User: The target is the helix-turn-helix DNA binding domain protein from Mementomorivirus: MSEHGPALEYDRTEGHNHAPASRERAERRAADGSATITQTRILADLRERGYLGSTCHEAEARLGISHETYSGARTNMHARGDIVRLAERRDRRHVYVLPEFRSTREEVPFKPSRPRVDAATLAAADRVAAWAGMTEGAGMLVTAPDYDDIRALIAHTKGTS

The starting minibinder is: SNMSPKIREIFREILKALTQVYMEQTEYDLEEAADELGEDSEEYKRLKKYLDGLESFYKKRFQ

A model of the two together, with the target as the first chain:
Amino acid sequence: MSEHGPALEYDRTEGHNHAPASRERAERRAADGSATITQTRILADLRERGYLGSTCHEAEARLGISHETYSGARTNMHARGDIVRLAERRDRRHVYVLPEFRSTREEVPFKPSRPRVDAATLAAADRVAAWAGMTEGAGMLVTAPDYDDIRALIAHTKGTS
Amino acid sequence: SNMSPKIREIFREILKALTQVYMEQTEYDLEEAADELGEDSEEYKRLKKYLDGLESFYKKRFQ
């Protein structure tokens, strides 16, 4: 089949915030402890902000960190209760404060919506997609894919249906 | 296409699985963008367009 879809053409991961590079950075941070450093910096910033708190854009600008770096750390801290998301918004984004600065303001509780596809499965999918794109474009001259990657991909889809 | 019917069907199953995985991840990313950046943000709009494309492709090819 020579059909091209959004998944096989110029893929969504090129230059996007949720691209393979973003996933790889998150995995590396977990392995070397950099996520803890980022969380510490965000907490210190929120302590300095006090009752005013911070939006994602404000923290990203002050700390010089990317949205991807902030977002992952922020989500984990919110889920654990280390920070409070207020119903209040500034520049269309929720304001976050430390719990001691919440006062009587309305908060938005953490709501786990949908499970994230794990990084290993996404990495396998990216390798299979690259192989599939080369095979369709070249006709049949591409080396075989890593069959463990195909197996992981198929197992994921069966586990989530 | 010159592929045998069996090889074509295997490729179809791989493409289906890839599309499902990317739809799941994009749905997750879209919800995160809505919560953090808002539905009027450029990031949300870009993710929504991409997800719509994936869903349209999936319906055409696999349903």

Where do they meet?

Expert: The binder's long first helix lies along a hydrophobic surface including target Trp131, Val128 and Leu153, then passes target Arg114 and Arg116. Its second helix covers target Pro6 and Ala7. All structures and binding effects here come from computation, not measurement.

User: Take the binder's replacements step by step, starting with glycine in place of Leu15, serine in place of Asp40 and phenylalanine in place of Tyr50. The originals contact target Leu8, Arg92 and Arg12, respectively.

Expert: Predicted affinity is lower, so the start remains the incumbent. No reliable pose emerges; losing leucine's packing or aspartate's salt bridge could contribute.

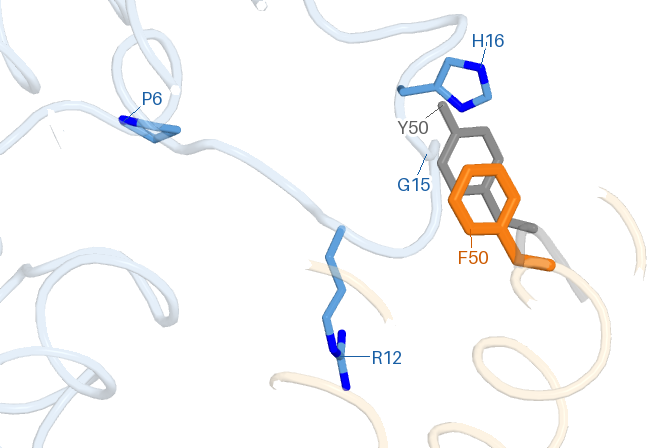
Phenylalanine in place of Tyr50 near target Arg12, with old side chains gray, new ones orange and target residues blue. Each close-up shows one of several predicted models, with close polar atoms joined by dashes; the description keeps to bonds found in a majority of the models.

User: What about arginine in place of Glu13, proline for Glu24, alanine for Glu36 and glutamate for Tyr50? Glu13 has no steady partner, Glu24 hydrogen-bonds to target His156 and Thr160, Glu36 pairs with target Arg74, and Tyr50 touches target Arg12.

Expert: This is predicted to destabilize the complex severely and is dropped. The pose is uncertain, but a mid-helix proline plausibly disrupts the main binding helix.

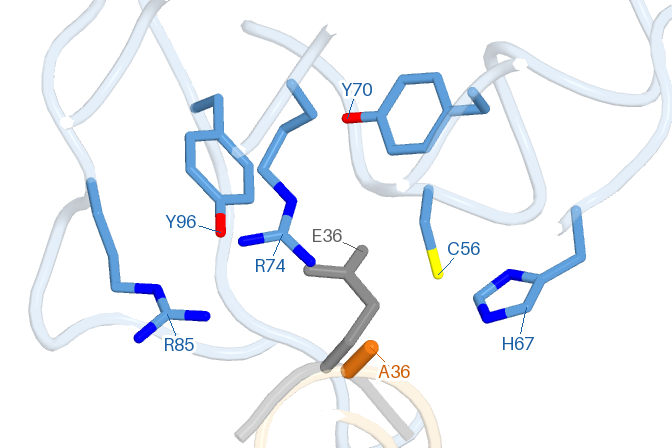
Alanine in place of Glu36, near target His67 and Arg74.

User: And isoleucine in place of Leu15, which touches target Leu8, with aspartate for Glu24, by target His156 and Thr160?

Expert: The modelled interaction gets stronger, making this the incumbent. Ile15 contacts target His4 and Leu8. Asp24 keeps the His156 hydrogen bond and gains a salt bridge to target Arg114, suggesting the shorter acid fits between them.

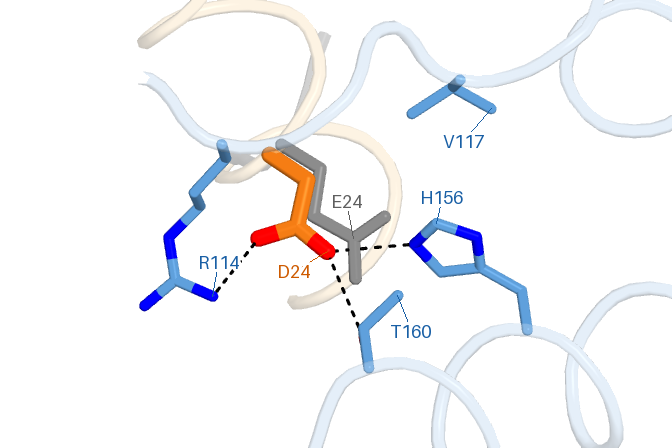
Aspartate in place of Glu24, with target Arg114 and His156.

User: Next is leucine in place of Val21, lysine for both Tyr22 and Tyr50, and glutamate for Gly53. Val21 touches target His156, Tyr22 hydrogen-bonds to target Ala125 and Asp126, and Tyr50 and, faintly, Gly53 meet target Pro6.

Expert: Predicted affinity is much lower, and the incumbent stays. Without a dependable pose, losing the aromatic rings is only a possible cause.

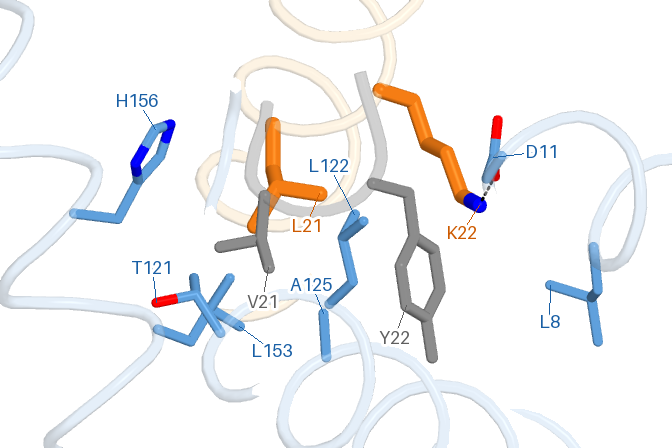
Leucine and lysine in place of Val21 and Tyr22, near target Ala125 and His156.

User: How about glutamate in place of Asp35, which pairs with target Arg74, and methionine for Glu43, which has no steady partner?

Expert: They are predicted to be tolerated, without displacing the incumbent. Glu35 pairs with target Arg85 instead, apparently an even trade, while Met43 grazes target Gly15.

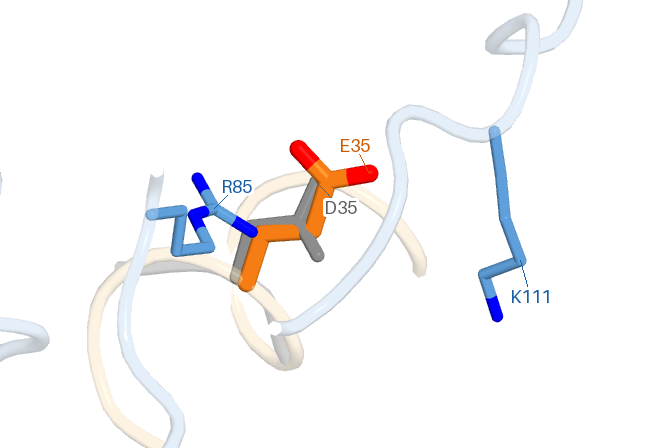
Glutamate in place of Asp35, with target Arg85.

User: Now leucine in place of Ala17, arginine for Tyr22 and glutamate for Asp29? Ala17 brushes target Leu153 and Ile154, Tyr22 hydrogen-bonds to target Asp126, and Asp29 pairs with target Arg12.

Expert: The set is predicted to improve binding and becomes the incumbent. Leu17 rests against Leu153 and Ile154, Arg22 forms a salt bridge with Asp126, and Glu29 just reaches target Tyr10. Fuller packing and charge pairing may both help.

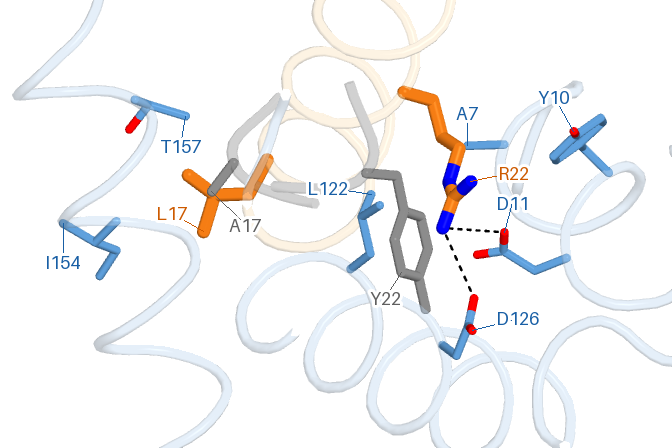
Arginine and leucine in place of Tyr22 and Ala17, with target Asp126 and Ile154.

User: Then methionine in place of Ile14, which touches target Trp131 and Ile150, and tyrosine for Asp24, the partner of target Arg114 and His156?

Expert: Both are discarded, as the modelled interaction gets far weaker. The binder cannot be placed reliably, though tyrosine lacks the charge to pair with Arg114.

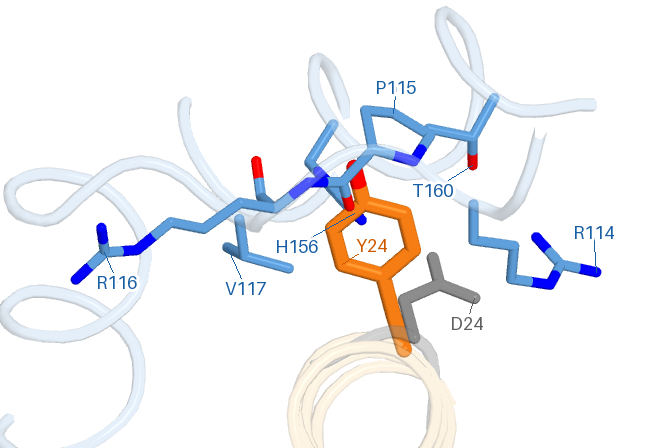
Tyrosine in place of Asp24, near target Arg114 and His156.

User: What of glutamate in place of Asp24, aspartate for Tyr28 and asparagine for Arg61? The originals contact target Arg114, Arg116 and the Glu3 backbone, respectively.

Expert: These are predicted to be very damaging and are left behind. No trustworthy pose is available to explain why.

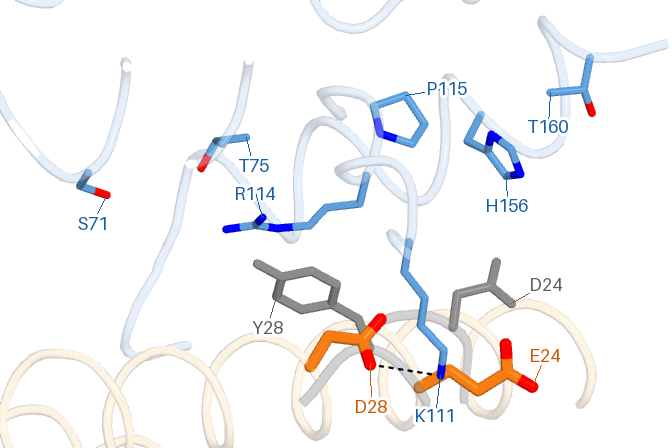
Glutamate and aspartate in place of Asp24 and Tyr28, near target Arg114 and His156.

User: And leucine in place of Ile15, against target His4 and Leu8, with glutamate for Gln20, against target Thr157?

Expert: Predicted affinity is essentially unchanged, so the incumbent holds. Leu15 keeps both contacts, and Glu20 hydrogen-bonds to Thr157. This hints that Asp24 mattered more than Ile15 in their shared gain.

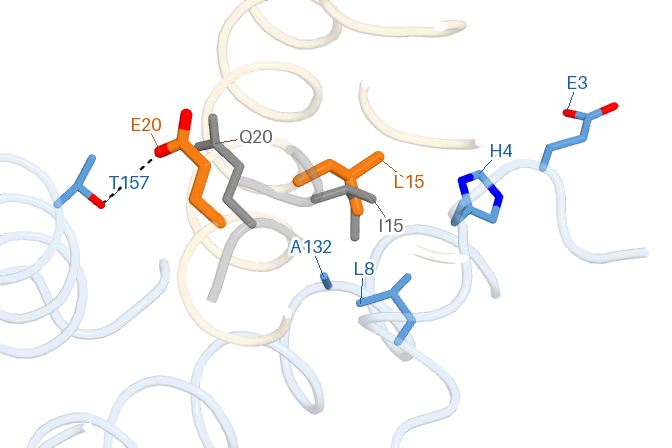
Leucine and glutamate in place of Ile15 and Gln20, with target Leu8 and Thr157.

User: Suppose leucine in place of Ile15 comes with glutamate for Asp24, arginine for Glu27 and lysine for Tyr50. Ile15 touches target Leu8, both acids pair with target Arg114, and Tyr50 covers target Pro6 and Tyr10.

Expert: That is predicted to impair binding greatly and is rejected. The binder shifts, Leu15 and Lys50 lack steady contacts, and the Arg114 salt bridges vanish. Arg27 sits beside Arg114, probably repelling it.

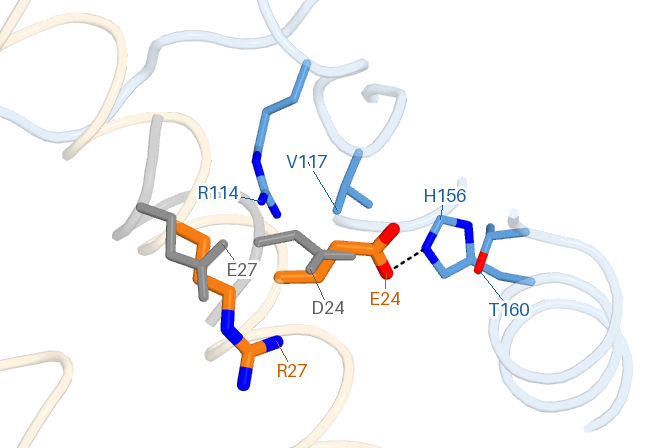
Glutamate and arginine in place of Asp24 and Glu27, near target Arg114.

User: What about glycine in place of Ile7, phenylalanine for Ile10, tyrosine for Glu27 and alanine for Lys49? Ile7 touches target Leu141, Glu27 pairs with target Arg114, and the others have no steady partners.

Expert: The combination is predicted to stabilize the complex and takes over as incumbent. Phe10 nestles against target Trp131, Pro145 and Tyr147, and Tyr27 lies against Arg114. Gly7 only skims Leu141, which binder Met3 now contacts; Ala49 stays free. The added aromatic packing is a plausible reason, though nothing isolates it.

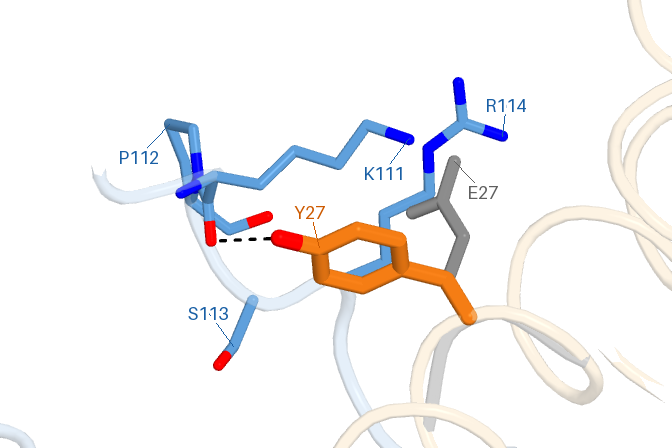
Tyrosine in place of Glu27, beside target Arg114.

User: Next, lysine in place of Leu18, aspartate for Glu29 and arginine for Asp40? Leu18 sits on target Ala125, Val128 and Ala129, Glu29 hydrogen-bonds to target Tyr10, and Asp40 pairs with target Arg92.

Expert: The modelled interaction gets weaker, so none is kept. In a shifted pose, Lys18 hydrogen-bonds to target His4's backbone, Asp29 and Arg40 lose their partners, and binder Phe10 leaves target Trp131. A charge probably suits Leu18's hydrophobic patch poorly.

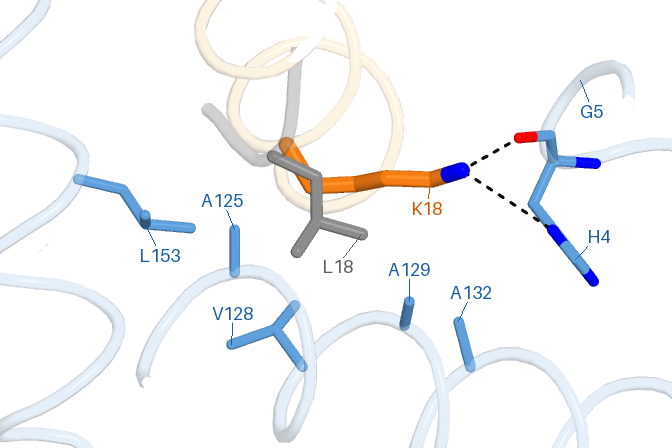
Lysine in place of Leu18, with target His4 and Val128.

User: And leucine in place of Tyr28, on target Arg116, with alanine for Tyr50, on target Pro6 and Tyr10?

Expert: Predicted binding hardly moves, and the incumbent stands. Leu28 still touches Arg116 and Ala50 still touches Tyr10, so neither ring seems essential.

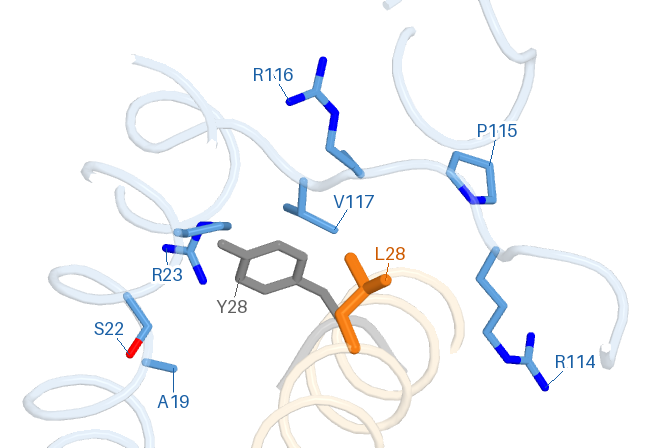
Leucine in place of Tyr28, beside target Arg116.

User: How about tryptophan in place of Glu39 and glutamate for Asp40? These loop residues pair with target Arg89 and Arg92.

Expert: The pair is predicted to be tolerated but is not adopted. Both salt bridges disappear, while binder Glu29 gains one with target Arg12. The loop's pairings may be dispensable or compensated.

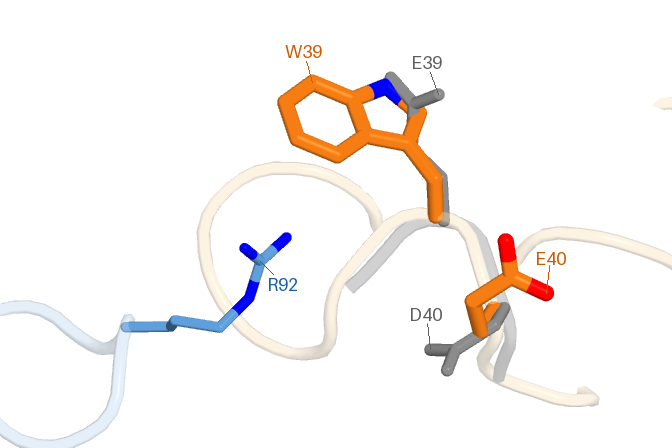
Glutamate and tryptophan in place of Asp40 and Glu39, with target Arg92.

User: Then glutamine in place of Met23, glutamate for Asp24 and glutamate for Gly38? Met23 grazes target Arg114, Asp24 bridges it and target His156, and Gly38 grazes target Arg92.

Expert: Predicted affinity is far lower, leaving the incumbent in place. Gln23 has no steady partner, and Glu38 meets target Arg89 and Arg92. Glu24 holds His156 but not Arg114, and the binder shifts, pulling its Ile15 off target His4 and Leu8. Those losses likely contribute.

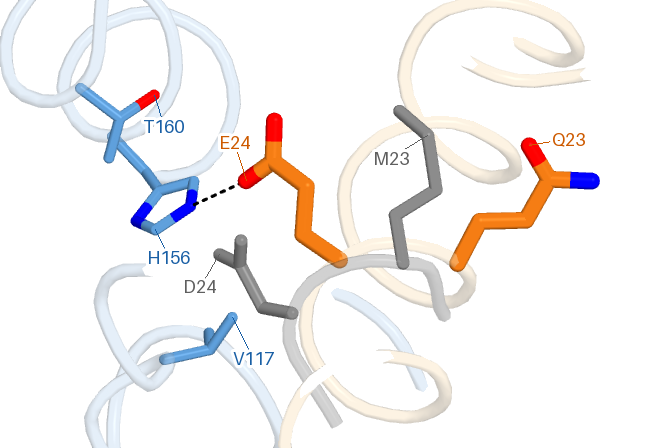
Glutamate and glutamine in place of Asp24 and Met23, near target His156.

User: What about glutamate in place of Asp24, asparagine for Gln25 and aspartate for Tyr28? The originals pair with target Arg114, hydrogen-bond to target Val117's backbone and touch target Arg116, respectively.

Expert: This step is predicted to be damaging and is set aside. Asp28 gains a salt bridge to Arg116 and backbone hydrogen bonds, but Asn25 loses its hydrogen bond and Glu24 again misses Arg114. Every return to Glu24 fares worse, although always alongside other replacements.

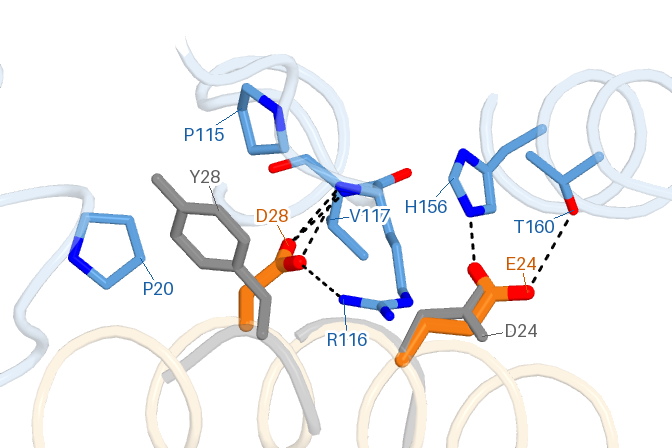
Glutamate and aspartate in place of Asp24 and Tyr28, with target Arg116 and His156.

User: Which design is best overall?

Expert: The one carrying Gly7, Phe10, Ile15, Leu17, Arg22, Asp24, Tyr27, Glu29 and Ala49, with a confidently modelled interface and predicted binding far better than the start's: SNMSPKGREFFREIIKLLTQVRMDQTYYELEEAADELGEDSEEYKRLKAYLDGLESFYKKRFQ

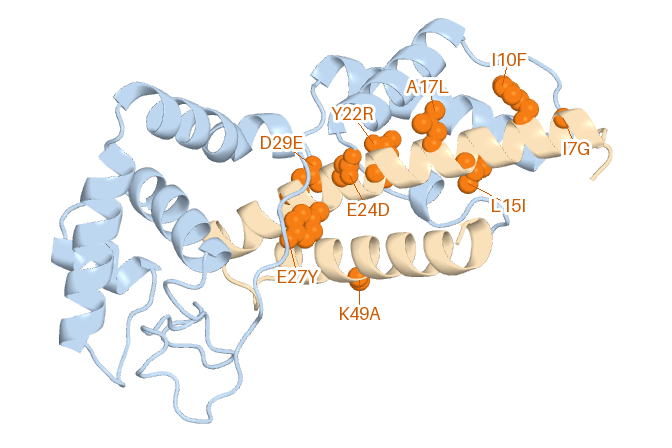
The final complex, with target pale blue, binder pale orange and side chains differing from the start as orange spheres.

User: So what does this target want?

Expert: The predictions favor a hydrophobic face on the binder's first helix: aromatics at 10 and 11 against target Trp131, and aliphatic side chains at 14, 15, 17 and 18 against target Ile150, Leu8, Leu153 and Val128. Beside it, they favor Arg22 facing target Asp126, the short Asp24 between target Arg114 and His156, Gln25 reaching target Val117's backbone, and Tyr27 against Arg114. Binder Leu54 and Phe57 cover target Pro6, while positions 28, 39, 40 and 50 allow some variation.

With the caution that replacements always come in groups, the predictions argue against charge at binder position 18, arginine at 27, lysine at 50, glycine at 15, and proline or anything longer than aspartate at 24.